The target is a Bacillota toxin of the RelE/ParE family, part of a type II toxin-antitoxin system.

Target sequence: MNVYTYKTAGGKDLIIEFIQSLDKPEKAEGMLILKILKDGSSVELAKLKAERFDGAIWEIKFKNHNRIFFVFENENDIYLLHACKKQKNKTELKDKRLVFQRCKEMLKKR

Starting minibinder, 67 residues: SKEEALKIAEEFKKSDKSDLKTLRSILERLLKAMGKSEEDIKYVMDRIKVPPQVDFLLTALVRQVNQ

Predicted structure:
Amino acid sequence: MNVYTYKTAGGKDLIIEFIQSLDKPEKAEGMLILKILKDGSSVELAKLKAERFDGAIWEIKFKNHNRIFFVFENENDIYLLHACKKQKNKTELKDKRLVFQRCKEMLKKR
Amino acid sequence: SKEEALKIAEEFKKSDKSDLKTLRSILERLLKAMGKSEEDIKYVMDRIKVPPQVDFLLTALVRQVNQ
């Protein structure tokens, strides 16, 4: 699948920057998830902790309370909307707003 | 074969995404049509337990078949 990440108007990749900010084991797992989404085997895909977040939006959880939010789009595309670390076992309202806003932006640009 | 995999992918599109038994049957048949080993099929089928897990995996695999 083609993996696209949310970028600012200035071209800053907010997904990659989040992953790069993580401690080494978490960073490695975050980068591995991106690789698996791109061209992972059936076994590798089955290992992902994916669940539906809301409507078309999916969530993958990884080491130390991190998660990546994304949508499947078209036949071949996946769009990564937001990445964050969960605090106190819930997604904060600010993160939910970003996820929904970016989902709308990416679907409109289609 | 790719032709069989594409037919099974169409069956997934029409399926009830809450019907675990049907989704598991579709997944197993898709993996076989894609030529996955019996070892890989067993690993995958043993790991997925609830409809959202199967839905995610089928959604991803169907896109790989269409590529």

The site spans a helical stretch of the target (S42, V43, L45, A46, K47), strands bearing A50, R52 and the aromatic residues W58, F70 and F72, and a polar loop from N74 to N76. The binder meets this surface with helices 3 and 4. All structures and binding effects described here come from computational prediction rather than measurement. Each trial mutates the best design so far, the incumbent, and is compared with it; mutations carry forward only when they improve on it.

Trial 1 combines L31V, V44A and F56L, and the variant is predicted to associate with the target far less readily than the starting design. In the binder, L31 only grazes target S42, V44 rests against target S42, V43 and A46, and F56 lies among target L48, A50, W58, F70 and F72. The variant cannot be placed reliably on the target. Each mutation shrinks a nonpolar side chain, so lost packing is a plausible cause, but none can be singled out.

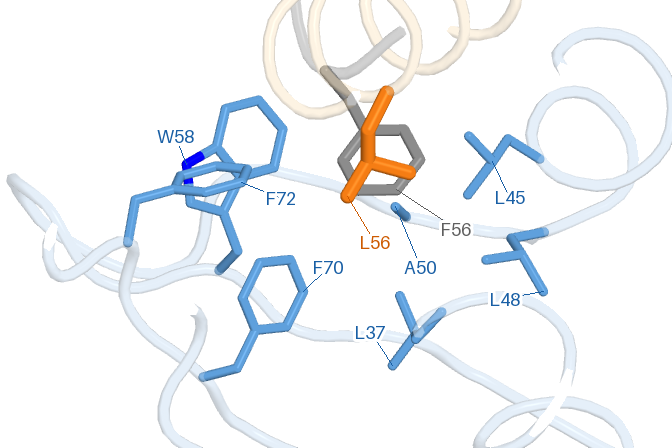
Binder mutation F56L, with the old side chain in gray, the new one in orange, and target L37, L45, L48, A50, W58, F70 and F72 in blue. In every panel, a dashed line is a polar contact in that particular model; only those that persist from model to model count as bonds in the text.

Trial 2 makes V44R, which in silico should sharply lower affinity. The helix 3 valine fits against target S42, V43 and A46, whereas the arginine variant yields no dependable complex. A long, charged side chain probably cannot be accommodated on this close, largely nonpolar surface.

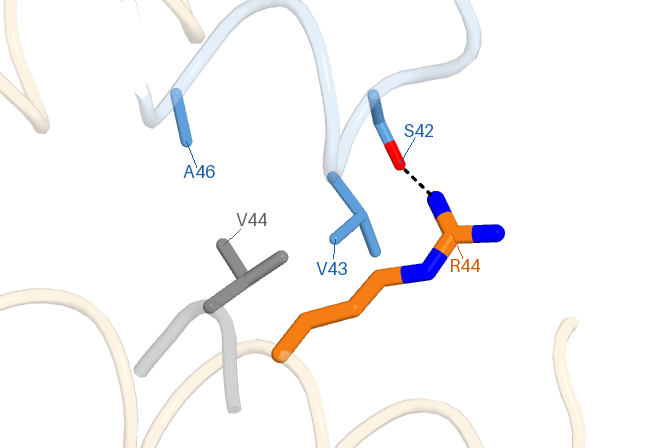
Binder mutation V44R beside target S42, V43 and A46.

Trial 3 pairs D55E with L61Y, and computed binding strength is far lower than for the incumbent. Binder D55 forms a salt bridge with target R52 and touches target W58, while binder L61 contacts target S42. The variant's binding mode is uncertain. Glutamate keeps the charge but extends its reach, and tyrosine adds bulk, so either could disturb the seating of helix 4.

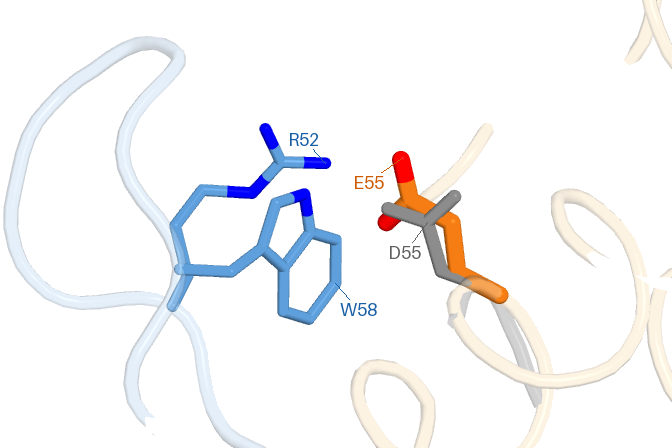
Binder mutation D55E, overlaid on the earlier design's pose, with target R52 and W58.

Trial 4 makes I48A, which is expected to make the binder superior to the incumbent. Neither side chain at this loop position holds a steady contact with the target. Elsewhere, binder F56 gains contact with target L45, and binder R47 loses contact with target K47. The smaller residue may let the helices settle differently, although the contacts give no direct explanation. I48A is carried forward.

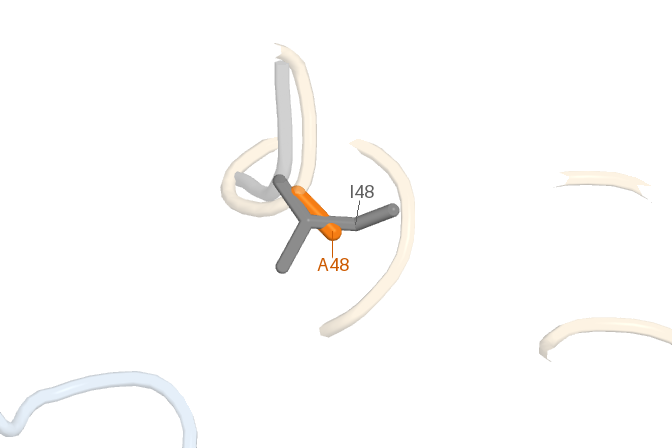
Binder mutation I48A, with no target residue near enough to be drawn.

Trial 5 introduces F56Q and Q67F, which make the modelled interaction far weaker than the incumbent's. Binder F56 is surrounded by target L37, L45, L48, A50, W58, F70 and F72, while the binder's terminal Q67 merely brushes target M1, E75 and N76. No convincing bound structure emerges. Placing a polar amide in a hydrophobic pocket is the likelier cause, though the mutations are not separated.

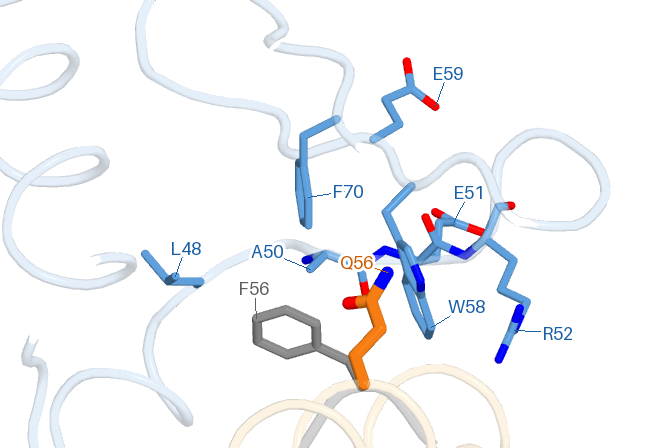
Binder mutation F56Q, overlaid on the earlier design's pose, near target L48, A50, R52, W58 and F70.

Trial 6 makes Y43F, in predicted binding neither a gain nor a loss. Both rings lie against target V43 and K47, suggesting that the ring supplies the contact and the hydroxyl adds little. The incumbent keeps its tyrosine.

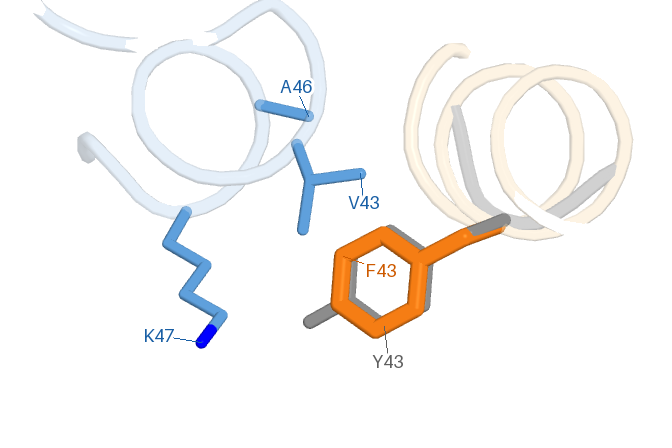
Binder mutation Y43F beside target V43, A46 and K47.

Trial 7 combines F12Y and V65E, and the variant is predicted to associate far less readily than the incumbent. Neither position, on helices 1 and 4 respectively, steadily touches the target before or after, and binder Q67 even gains a contact with target M1. The contacts do not explain the loss. Added polarity may disturb the binder's own fold.

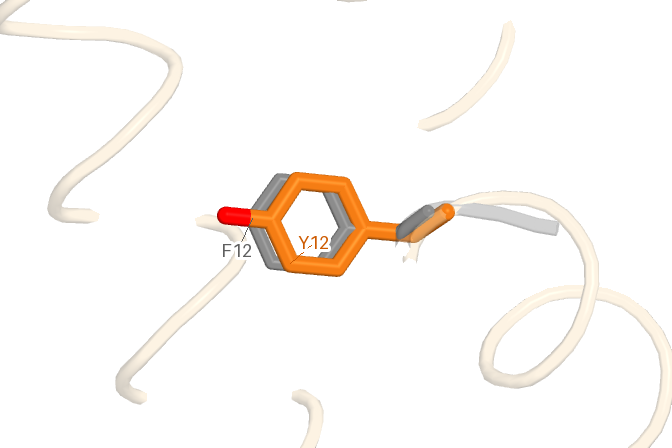
Binder mutation F12Y, with no target residue close enough to appear.

Trial 8 pairs F56Q with L57H, which in silico should greatly lower affinity. Binder F56 occupies the hydrophobic pocket, and its neighbor L57 covers target L45 and A46. With both replaced, the binder has no well-defined position on the target. Polar groups presumably pay a cost for shedding water against this nonpolar surface. The result agrees with trial 5, although F56Q is again not isolated.

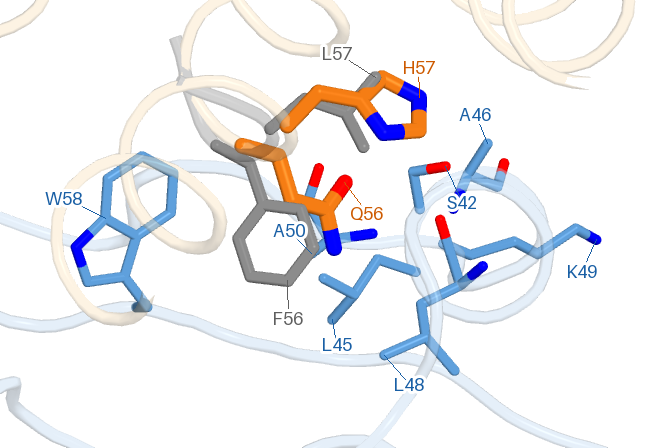
Binder mutations F56Q and L57H, overlaid on the earlier design's pose, near target L45, A46, L48, A50 and W58.

Trial 9 introduces R63N and N66H, and predicted binding strength is lower than for the incumbent. Binder R63 stretches along target M1, F72 and E75 and hydrogen bonds to the backbone of target N74. Asparagine retains M1 and E75 but loses F72 and the hydrogen bond. Binder position 66 only skims target E75 either way, so the shortened side chain at 63 is the more probable cause. A new hydrogen bond from binder Q67 to target N76 does not appear to compensate.

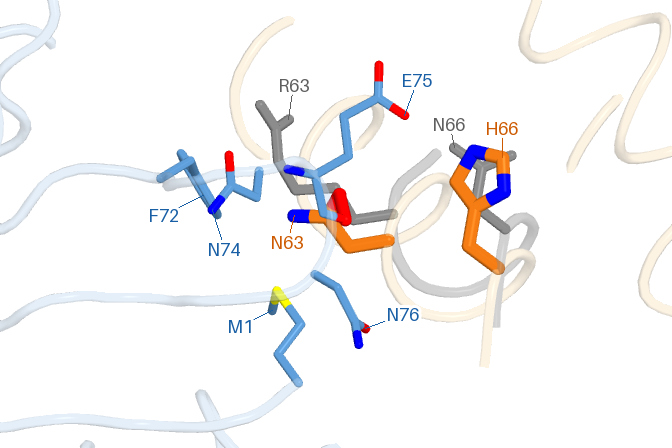
Binder mutations R63N and N66H with target M1, F72, N74, E75 and N76.

Trial 10 combines L31Q and A60V, which are expected to yield a binder superior to the incumbent. Binder position 31 stays at the margin of target S42. On helix 4, A60 contacts target L45, and valine reaches target F72 as well. Its extra methyl groups plausibly fill a gap between the target's helix and strand, though a contribution from L31Q cannot be excluded. Both mutations are kept.

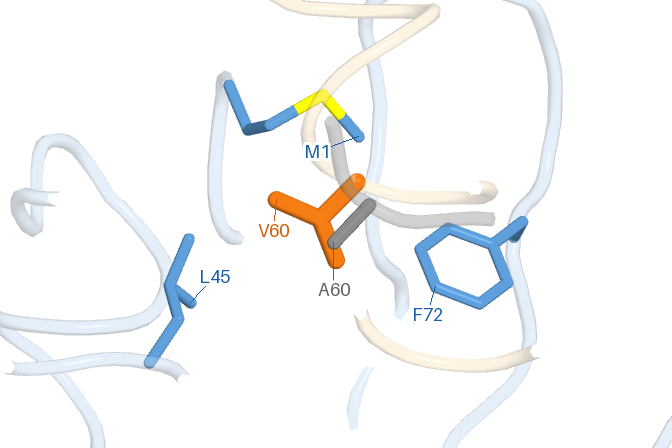
Binder mutation A60V with target M1, L45 and F72.

Trial 11 pairs L57I with L61Y, making the computed interaction far weaker. Isoleucine keeps the leucine's contact with target A46 but loses target L45. Tyrosine presses on target S42, where binder L61 lightly touched S42 and L45. Binder V44, D55 and F56 also lose contact with target V43, W58 and L45, respectively. Gains elsewhere, including hydrogen bonds from binder K36 to target S42 and binder Q67 to target N76, seem a poor exchange for this nonpolar packing. Either the branched isoleucine or the bulky ring may shift helix 4.

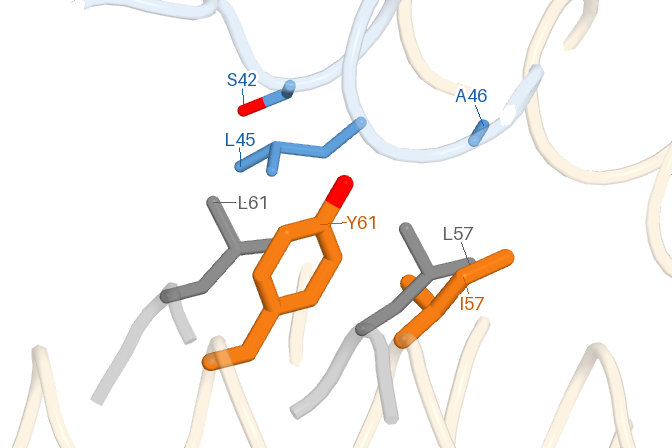
Binder mutations L57I and L61Y beside target S42, L45 and A46.

Trial 12 introduces Y43F and T59I, in predicted binding an improvement over the incumbent. Binder F43 preserves the contacts with target V43 and K47, and I59, like the threonine, lies against target F72. Hydrogen bonds appear from binder R63 to the backbone of target D77 and from binder Q67 to target N76. Because Y43F alone is neutral in trial 6, T59I probably accounts for the gain, a fully nonpolar side chain being a better partner for the aromatic ring. Both mutations enter the incumbent.

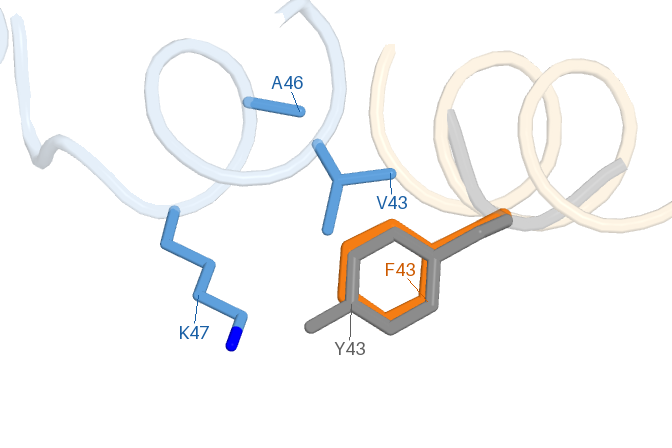
Binder mutation Y43F with target V43, A46 and K47.

Trial 13 combines K36V and N66Q, and the variant is predicted to associate far less readily. Binder K36 and N66 make only glancing contact with target S42 and E75, respectively, yet the variant gives no trustworthy complex. Such marginal contacts cannot explain the result. Valine may be a poor fit for the binder loop that holds position 36.

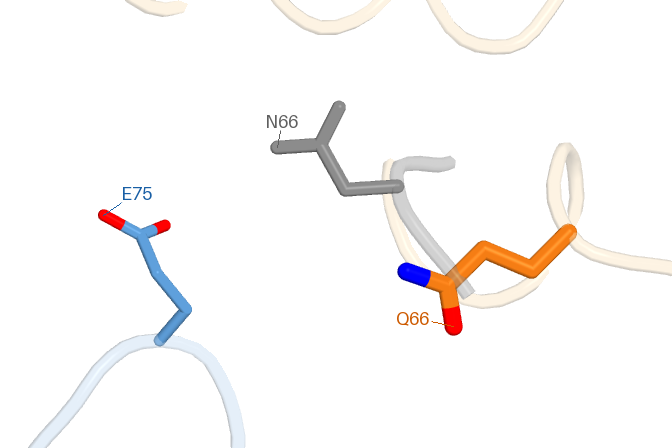
Binder mutation N66Q, overlaid on the earlier design's pose, near target E75.

Trial 14 makes N66R, which in silico should leave affinity about the same. The asparagine brushes target E75, and arginine, despite its complementary charge, forms no lasting contact. A nearby opposite charge evidently does not guarantee a salt bridge. The incumbent is unchanged.

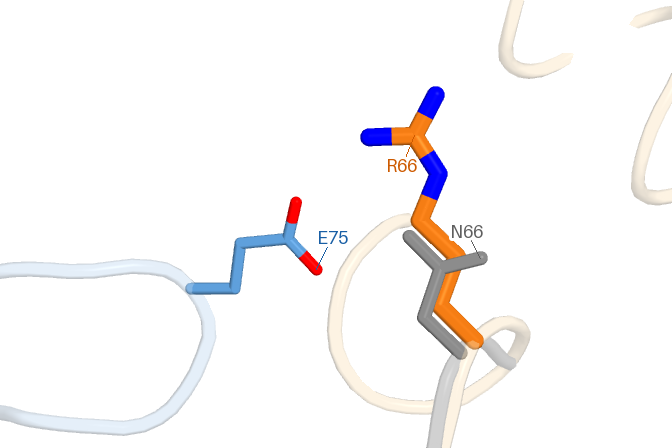
Binder mutation N66R near target E75.

Trial 15 introduces R47K, V54A and N66R, and computed binding strength is higher than for the incumbent. The binder's new K47 contacts target A46 as the arginine does, position 54 stays off the target, and R66 gives up the faint contact with target E75. Binder F43 now also reaches target A46. Since N66R alone is neutral, R47K or V54A may permit a closer fit, but the contacts do not reveal which. All three mutations are carried forward.

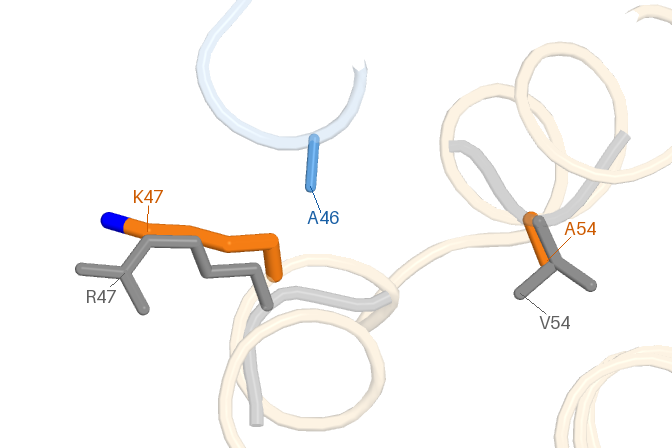
Binder mutations R47K and V54A with target A46.

Trial 16 pairs Q31T with D40M, which are expected to leave the binder far inferior to the incumbent. Binder Q31 scarcely reaches target S42, and binder D40 rests on target V43. The variant's placement is unresolved, and the old contacts do not identify a cause. Although methionine might seem a better partner for valine, either mutation could upset the arrangement of binder helices 2 and 3.

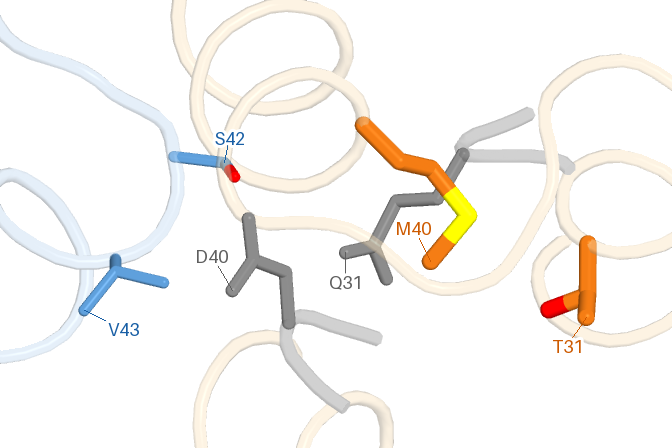
Binder mutations D40M and Q31T, overlaid on the earlier design's pose, with target S42 and V43.

Trial 17 makes R63F, leaving the modelled interaction neither clearly stronger nor weaker. Phenylalanine keeps the arginine's contacts with target M1, F72, E75 and N76 but forfeits hydrogen bonds to the backbone of target N74, E75 and D77. Binder F56 also loses target L37. Together with trial 9, this suggests that covering the patch, including F72, matters more than charge, and that ring packing can stand in for the hydrogen bonds. The incumbent retains R63.

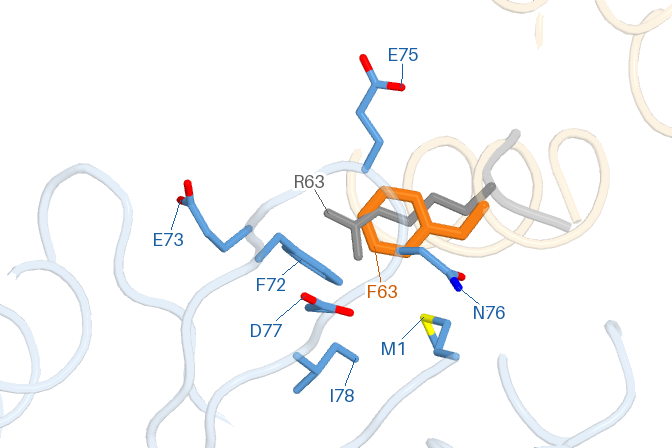
Binder mutation R63F among target M1, F72, E75, N76 and D77.

Trial 18 combines D40L, V60M and R63Y, in predicted binding a large step backward. Binder D40 contacts target V43, V60 nestles against target M1, L45 and F72, and R63 hydrogen bonds to the target backbone around N74. No reliable bound arrangement is found. Methionine may overfill the space at position 60, and D40 is again replaced by a nonpolar residue, as in trial 16. An aromatic ring at 63 is tolerated in trial 17, but none of these mutations is tested alone.

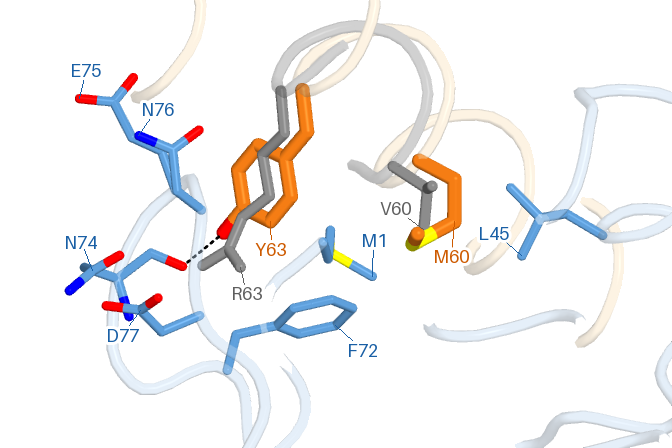
Binder mutations R63Y and V60M with target M1, L45, F72, N74, E75, N76 and D77.

The best design overall is that of trial 15, which carries L31Q, Y43F, R47K, I48A, V54A, T59I, A60V and N66R. It is predicted to bind far better than the starting design, and its interface is modelled with confidence.

Final sequence: SKEEALKIAEEFKKSDKSDLKTLRSILERLQKAMGKSEEDIKFVMDKAKVPPQADFLLIVLVRQVRQ

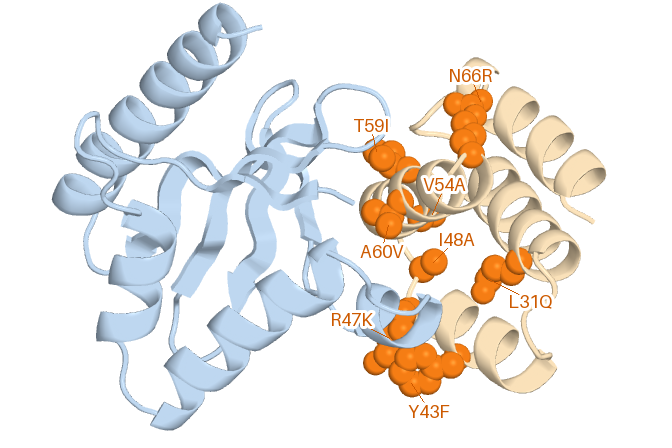
The whole final complex, with the target in pale blue, the binder in pale orange, and side chains that differ from the start as orange spheres.

The predictions favor a binder with a closely fitted hydrophobic face on helix 4. Binder F56 fills the pocket lined by target L37, L48, A50, W58, F70 and F72, and binder L57 covers target L45 and A46. Isoleucine at binder position 59 and valine at 60 supply nonpolar packing around target F72. Binder position 63 appears to need a side chain large enough to reach that ring, with arginine and phenylalanine serving about equally. Polar contacts border this face: binder D55 pairs with target R52, and binder Q64 and Q67 hydrogen bond to the target's G40 backbone and N76, respectively. On binder helix 3, a ring at 43 and a compact nonpolar residue at 44 suit the surface around target V43 and A46.

The clearest mutation to avoid is V44R. Combined mutations also argue, less directly, against polar residues at binder positions 56 and 57, a short side chain at 63, tyrosine at 61, methionine at 60 and nonpolar replacements for D40. Binder positions without steady target contact deserve care as well, since I48A improves predicted binding while F12Y with V65E sharply reduces it.